A binder at this site faces mixed chemistry. The target, a DNA-binding protein from Arcobacteraceae, sets aromatic and aliphatic side chains among charges of both signs. Covering the nonpolar groups is favorable, but any polar group buried along with them needs a partner to replace the water it loses.

Target sequence: MSLVDISSINLIPKLVDEIKSLKSEVLELKQQLKPNYDLSKRAGVMKYLNISDSTVAKYIKEGTFKQGYHYYRELKGSKSIIRFVSGAIEEFKNQRMRK

Starting antibody Fv: VH: QVQLVQSGAEVKKPGSSVKVSCKASGGTLSNYAVGWVRQAPGQGLEWVGSVLPISGTTNYARKFQGRVTITADKSSNIAYMELTSLRFEDTAVYYCARAKKAFIDPSGKFFEIGMGVWGQGTTVTVSS VL: QSALTQPPSASGSPGQSVTISCTGTYNDIGQYYFVSWYQQHAGKVPKLMIFEGNKRPSGVPDRFSGSKSGNTASLTVSGLQAEDEADYYCSSTDRSLRSQVFGGGTKLTVL

In silico complex, binder last:
Amino acid sequence: MSLVDISSINLIPKLVDEIKSLKSEVLELKQQLKPNYDLSKRAGVMKYLNISDSTVAKYIKEGTFKQGYHYYRELKGSKSIIRFVSGAIEEFKNQRMRK
Amino acid sequence: QVQLVQSGAEVKKPGSSVKVSCKASGGTLSNYAVGWVRQAPGQGLEWVGSVLPISGTTNYARKFQGRVTITADKSSNIAYMELTSLRFEDTAVYYCARAKKAFIDPSGKFFEIGMGVWGQGTTVTVSS
Amino acid sequence: QSALTQPPSASGSPGQSVTISCTGTYNDIGQYYFVSWYQQHAGKVPKLMIFEGNKRPSGVPDRFSGSKSGNTASLTVSGLQAEDEADYYCSSTDRSLRSQVFGGGTKLTVL
């Protein structure tokens, strides 16, 4: 003889809601665990785009990376260093993925 | 710690000029952009312009072009903002601020981000 | 010139999270790394809370965070405290004009 606890059926909507909430929280945590490369720096751009240092240099030299759009020079005392614009680098990756 | 100390409050008549100073102590201005931001009574923040002291290069908001002059004396660690042809609507607190970062191009033009250190503000009142 | 739109007010109870939005209309606020956020208590000078979209200056609590979705930058204040009651301004850099633009400000009330 088997008994079915009908009161547990009343909990199904609550369980579904909790499962949806947990799924949302897991997705948020997964986003937080993704590598967050510092796209303002050359090394971060290399890792994010999976390209070599020589490829970054090539993109700068040939104008694939444009000064004033993909990168700027940050003033550091008497010197300047290249700083990439993360939004432009993200856009660049997304455009390459579409093609 | 860097502090920015501004010159005192001014009461001016329409059509006149005002020059506000901003002196840094405990640090330097020469390697940083210095911006000027104003706030009219009960209003929000409004950018007026900026200077990069090491080069003397300036940027001005279009609204103030032609009647604002921003300068810096990197040896004395002082920046200045002069606003001419004053109007009643120029009544505001004028702040100087030192930016966290500045970016330059080969032509010497610049822009800045992150106004990290602020002066105490200088109240300019334009009344007849 | 670009305009930045913020809600005029926001509110929350102590311990809650509040998000303040900053949306561009005709320009590229999606240049996330050129967005800054400022806090201003009544009668006080502004204080930089976030720059480069999501970076906190030294001394700013980690309960303040910056984020982006599309053409909207957001400031989130978690673990809301009474001292967070202030006006909050976003700003963005127009890189082509070399100019700064501020949003209209948001008055945050702690209930």

Residues are numbered sequentially along each chain, not by an antibody convention, and VH and VL mark the binder's chains. All structures and binding changes described here are computational predictions rather than experimental observations.

## Trial 1: Swaps in three loops

The swaps are VH p.Ile54Glu in CDR-H2, VH p.Phe111Leu in CDR-H3 and VL p.Tyr33His in CDR-L1. The starting design has no reliable placement on the target, so the old contacts are unknown. Predicted binding is weaker. The variant cannot be placed either, leaving no structural explanation, and the start remains the running best.

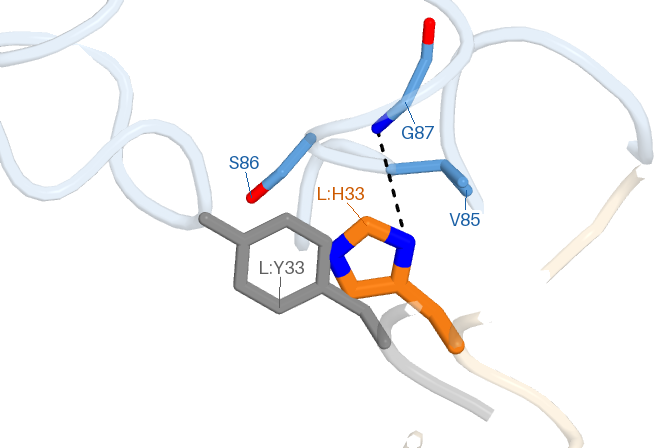
VL p.Tyr33His with target Val85, Ser86 and Gly87, showing the old side chain in gray, the new in orange and the target's residues in blue. Each close-up shows one of several predicted models, with close polar atoms joined by dashes; the text follows the consensus of the predictions, so the two can differ.

## Trial 2: Two carboxylates

VH p.Asn31Asp in CDR-H1 accompanies VH p.Ile104Glu in CDR-H3, again with the old contacts unknown. Predicted binding is stronger, and this design becomes the running best.

A defined pose now emerges. VH Asp31 grazes target Gly77, while VH Glu104 rests against target Leu75 and forms a main-chain hydrogen bond with target Arg73. Such a bond does not require glutamate, but an acid may suit the neighborhood of an arginine better than isoleucine does. Neither swap can be credited alone.

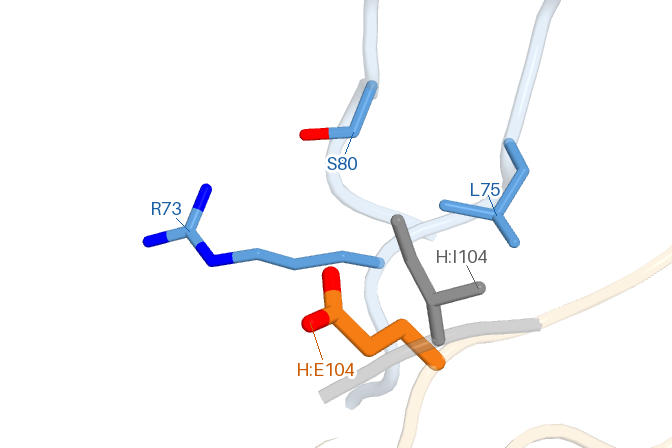
VH p.Ile104Glu with target Arg73, Leu75 and Ser80.

## Trial 3: The middle of CDR-H3

This trial combines VH p.Phe103Tyr, p.Glu104Val and p.Pro106Asn. The phenylalanine lies against target Tyr72, Glu74 and Arg83, the glutamate meets target Arg73 and Leu75, and the proline touches target Gln67. The result is weaker predicted binding, with an uncertain pose. Losing proline's rigid ring may loosen the loop, though the added hydroxyl or lost charge could also matter.

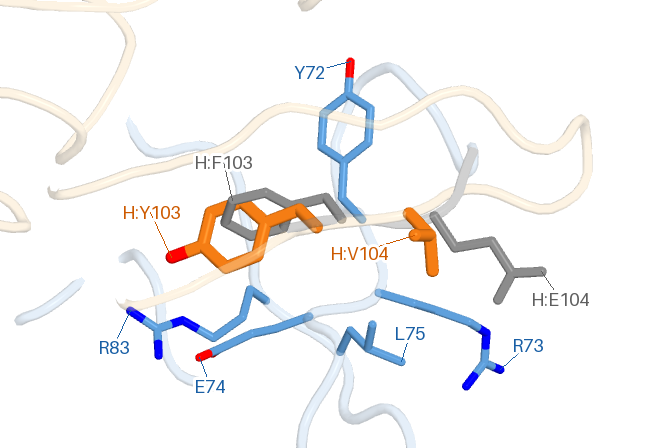
VH p.Phe103Tyr and p.Glu104Val with target Tyr72 through Leu75 and Arg83.

## Trial 4: CDR-H1 and CDR-H2

VH p.Asp31Thr and p.Leu52Met replace residues that only brush target Gly77 and Leu75, respectively. Predicted binding is essentially unchanged, and neither swap is kept. Both new residues fit more closely against those partners, and VH Ile54 settles onto target Gly77. Extra contact does not necessarily bring a predicted gain.

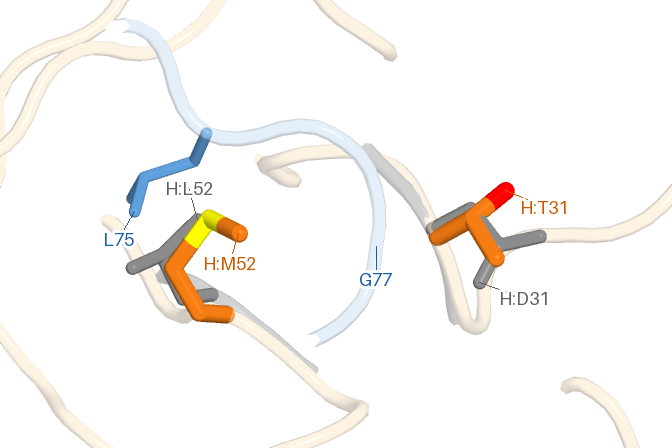
VH p.Leu52Met and p.Asp31Thr with target Leu75 and Gly77.

## Trial 5: CDR-H3 and CDR-L3

VH p.Phe103Lys and p.Phe111Ala come with VL p.Arg95His. Both phenylalanines touch target Tyr72, the first also reaching target Glu74 and Arg83; the VL arginine has no consistent partner. Predicted binding is much weaker, and no dependable pose remains. Plausibly, removing both rings costs packing around target Tyr72, while lysine brings positive charge toward target Arg83.

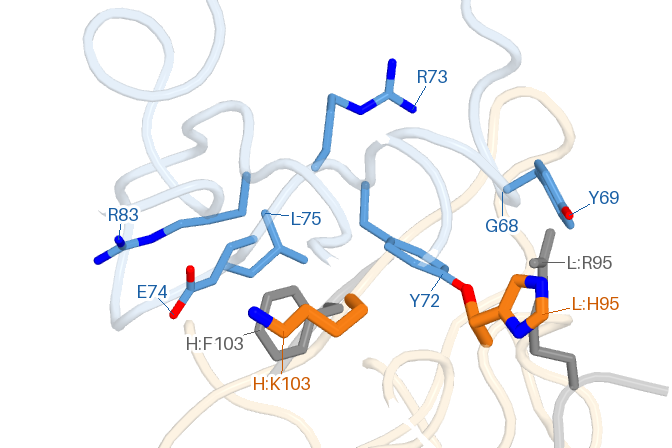
VH p.Phe103Lys and VL p.Arg95His with target residues including Tyr69, Tyr72, Glu74 and Arg83.

## Trial 6: Later in CDR-H3

VH p.Pro106His and p.Phe111Ile alter the residues resting on target Gln67 and Tyr72, respectively. Together they weaken predicted binding, and the new contacts cannot be assigned. Both replacements of this proline have accompanied a decline, which fits a role in shaping the loop without isolating it.

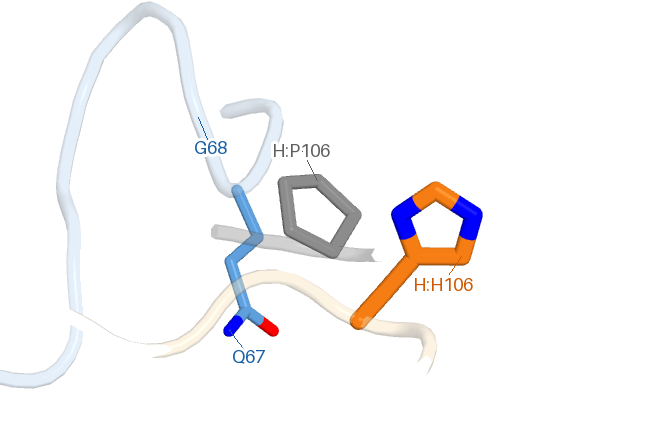
VH p.Pro106His with target Gln67 and Gly68.

## Trial 7: Two aromatic positions

VH p.Phe103Asn replaces the ring against target Tyr72, Glu74 and Arg83, and VL p.Tyr32Ile replaces one that skims target Gly68. Binding is predicted to be weaker, with no clear pose. A small polar amide probably cannot supply the broad packing surface of phenylalanine, although the VL swap may contribute.

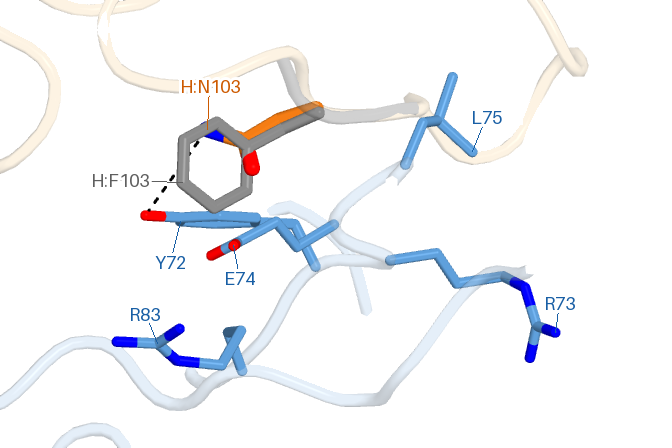
VH p.Phe103Asn with target Tyr72 through Leu75 and Arg83.

## Trial 8: Nonpolar side chains in VH

The swaps are VH p.Ile54Leu, p.Glu104Phe and p.Phe111Ile. In that order, the old residues graze target Gly77, engage target Arg73 and Leu75, and lean on target Tyr72. Predicted binding comes out weaker, and the placement is unreliable. Phenylalanine is nonpolar, like the isoleucine and valine already seen at VH position 104, so the missing carboxylate is a possible common cause.

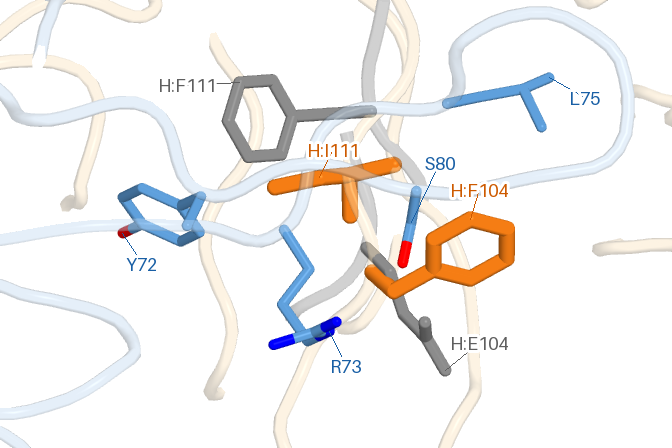
VH p.Glu104Phe and p.Phe111Ile with target Tyr72, Arg73, Leu75 and Ser80.

## Trial 9: Charges in CDR-H3

VH p.Lys101Arg and p.Phe103Glu join VL p.Tyr32Ile. The lysine forms a salt bridge with target Glu74 but sits near the positive target Arg83. The phenylalanine touches both of these and target Tyr72, while the VL tyrosine brushes target Gly68.

Much weaker predicted binding follows, without a trustworthy pose. Arginine preserves the positive charge, so the likelier difficulty is exchanging a ring for an acid beside target Glu74.

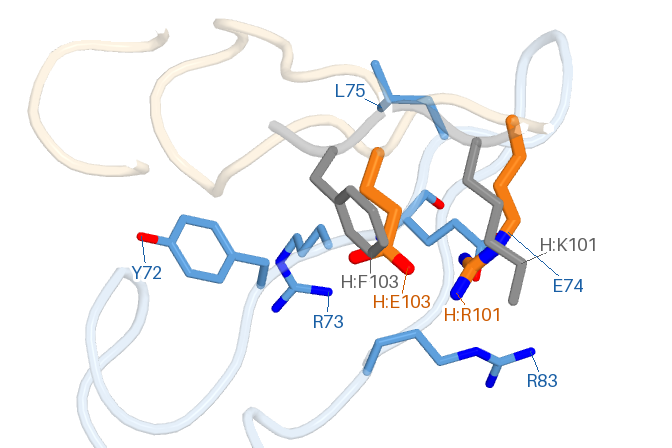
VH p.Phe103Glu and p.Lys101Arg, laid onto the earlier design's pose, with target Tyr72 through Leu75 and Arg83.

## Trial 10: Serine and leucine

VH p.Ile54Ser changes a residue in faint contact with target Gly77, and VH p.Glu104Leu changes the partner of target Arg73 and Leu75. Predicted binding is weaker and the pose is unresolved. Another nonpolar residue at VH position 104 fits the earlier pattern, but the serine's effect cannot be separated. The running best still dates from trial 2.

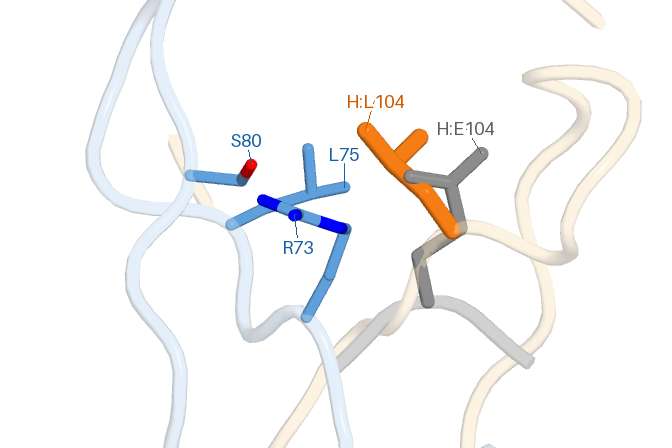
VH p.Glu104Leu with target Arg73, Leu75 and Ser80.

## Trial 11: Neutral to charged

This trial introduces VH p.Ser107Asp with VL p.Gln31Arg and p.Gln100Glu. Only VL Gln31 has any regular contact, lightly touching target Tyr69 and Val85. Predicted binding is stronger, and all three swaps enter the running best.

VL Arg31 hydrogen-bonds to the backbone of target Tyr69 and lies against that residue and target Gly87. VH Asp31 also closes onto target Gly77. Arginine's reach and hydrogen-bond donors offer a plausible explanation. The new acids find no lasting partners, but could act indirectly.

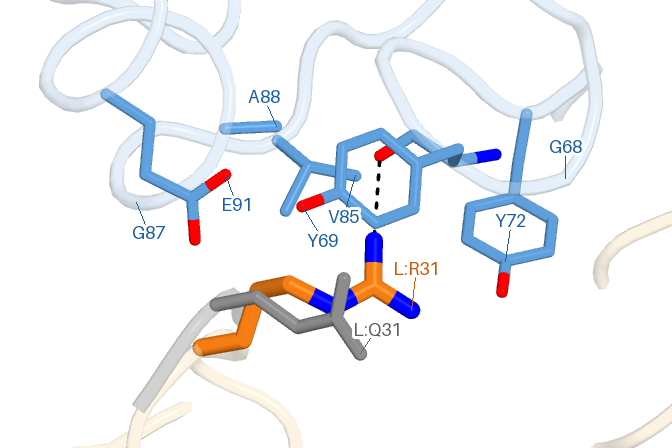
VL p.Gln31Arg with target residues including Tyr69, Val85, Gly87 and Glu91.

## Trial 12: CDR-H2 and two VL loops

VH p.Ile54Ser returns, now with VL p.Lys55Arg and p.Thr93Pro. The isoleucine grazes target Gly77 and Ser78, the lysine lies near the like charge of target Arg83, and the threonine has no persistent contact. Predicted binding is much stronger, and all three are carried forward.

The pose shifts. VH Ser54 nestles against target Gly77 and hydrogen-bonds to its backbone. VH Asp31 moves its packing to target Lys76 and forms a main-chain hydrogen bond with target Gly77. VH Lys101 gains a hydrogen bond to target Tyr72, while VH Leu52 leaves target Leu75. Neither new VL residue holds a contact, and target Arg83 loses its close positive neighbors at VL position 55 and VH position 101.

New hydrogen bonds and reduced repulsion probably both help. Serine's presence here also suggests that leucine was the liability in trial 10, though the backgrounds differ.

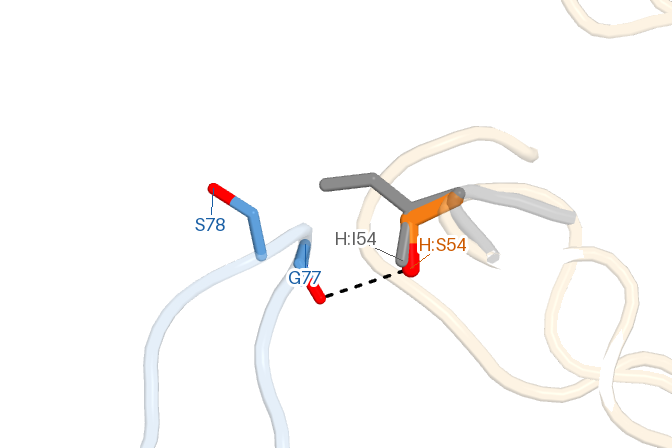
VH p.Ile54Ser with target Gly77 and Ser78, the old binder laid onto the new pose.

## Trial 13: CDR-H3 and CDR-L1

VH p.Phe103Leu accompanies VL p.Gly30Phe and p.Tyr33Phe. The old phenylalanine now rests only on target Tyr72, and the glycine brushes target Tyr69. VL Tyr33 makes a main-chain hydrogen bond with target Gly68 and covers target Tyr69, Val85, Gly87 and Ala88.

The combination makes predicted binding much weaker. VH Leu103 still touches target Tyr72, and VL Phe30 meets target Gly68, but VL Phe33 retains only target Val85. VH Asp31 loses its contacts, and VH Ile113 leaves target Tyr72. Removing a hydroxyl cannot directly break a main-chain bond, so the swaps may have reseated CDR-L1, with effects spreading to VH.

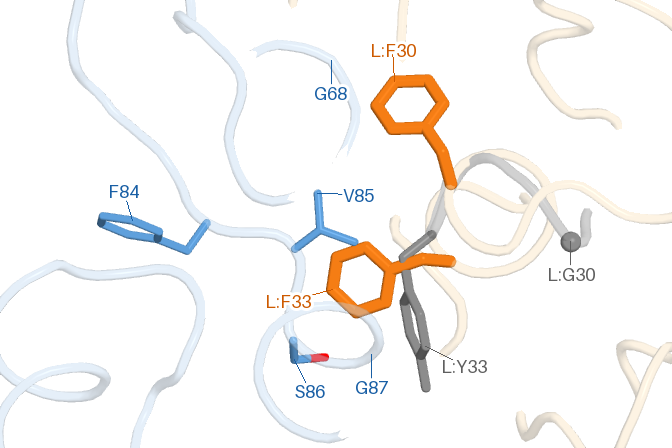
VL p.Tyr33Phe and p.Gly30Phe with target Gly68 and Phe84 through Gly87, the old binder laid onto the new pose.

## Trial 14: The first loop of each chain

VH p.Asp31Ser changes the partner of target Lys76 and Gly77. Alongside it, VL p.Gly30Arg and p.Tyr32Ala replace residues that respectively skim target Tyr69 and rest on target Gly68. Predicted binding is weaker.

In a shifted pose, VH Ser31 scarcely reaches target Gly77, and neither new VL residue keeps a partner. VH Ser54 releases target Gly77. VH Lys101 trades its hydrogen bond with target Tyr72 for a salt bridge with target Glu74, again approaching target Arg83. That bridge apparently cannot offset the lost contacts and renewed repulsion.

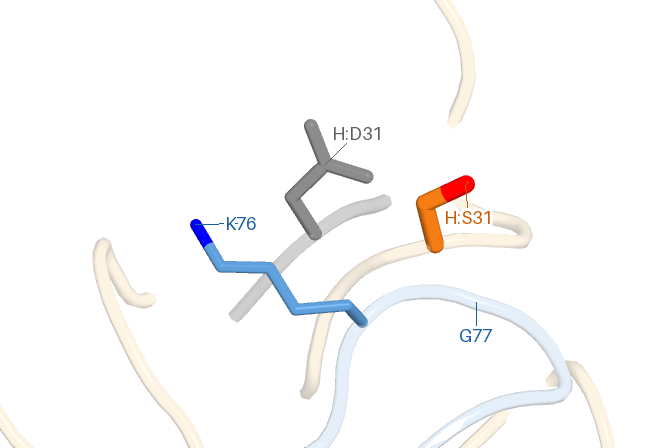
VH p.Asp31Ser with target Lys76 and Gly77.

## Trial 15: CDR-H3 and CDR-L2

VH p.Phe111Leu and VL p.Gly53Ala alter residues with no sustained target contact in the running best. Predicted binding is weaker, so neither is kept. The replacements also lack steady partners, but VH Glu104 loses its packing against target Arg73. Contacts at the swapped positions do not explain the result; altered loop shape is one possibility.

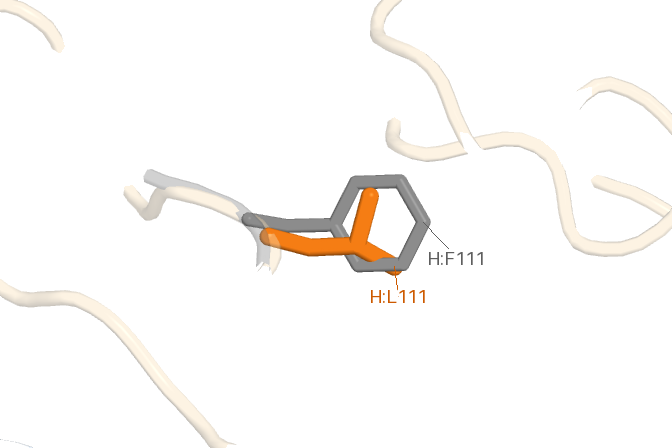
VH p.Phe111Leu, with no target residue close enough to be drawn.

## What the predictions favor

The overall best is the trial 12 design, with much stronger predicted binding than the start and an interface modelled with moderate confidence. It carries VH p.Asn31Asp, p.Ile54Ser, p.Ile104Glu and p.Ser107Asp, plus VL p.Gln31Arg, p.Lys55Arg, p.Thr93Pro and p.Gln100Glu.

Final sequence: VH: QVQLVQSGAEVKKPGSSVKVSCKASGGTLSDYAVGWVRQAPGQGLEWVGSVLPSSGTTNYARKFQGRVTITADKSSNIAYMELTSLRFEDTAVYYCARAKKAFEDPDGKFFEIGMGVWGQGTTVTVSS VL: QSALTQPPSASGSPGQSVTISCTGTYNDIGRYYFVSWYQQHAGKVPKLMIFEGNRRPSGVPDRFSGSKSGNTASLTVSGLQAEDEADYYCSSPDRSLRSEVFGGGTKLTVL

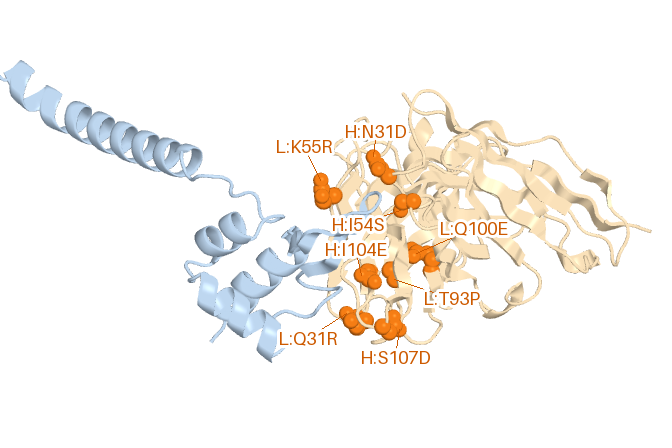
The whole final complex, with the target in pale blue, the binder in pale orange and side chains that differ from the start as orange spheres.

The predictions favor a binder that pairs with the target's backbone. VH Ala102 and Glu104 form main-chain hydrogen bonds with target Leu75 and Arg73, respectively, and the glutamate adds a salt bridge to that arginine. Small polar residues, VH Asp31 and Ser54, suit the loop at target Gly77. Long donors serve on the other side, where VL Arg31 now bonds to the backbone of target Gln67 and framework VL Lys68 bonds to target Tyr69.

Rings supply much of the modelled packing. VH Phe103 and VL Phe34 join VH Ile113 and the hydrogen-bonding VH Lys101 around target Tyr72. VL Tyr32 covers target Gly68, VL Tyr33 spans target Tyr69 and the Val85 patch, and VH Pro106 rests on target Gln67.

Because swaps always came in groups, individual preferences remain inferences. With that limit, the predictions argue against nonpolar residues at VH position 104, bulky replacements for VL Gly30, and positive charge close to target Arg83. They favor keeping VH Phe103, Pro106 and Phe111 and the CDR-L1 tyrosines, with polar partners placed along the target's exposed backbone.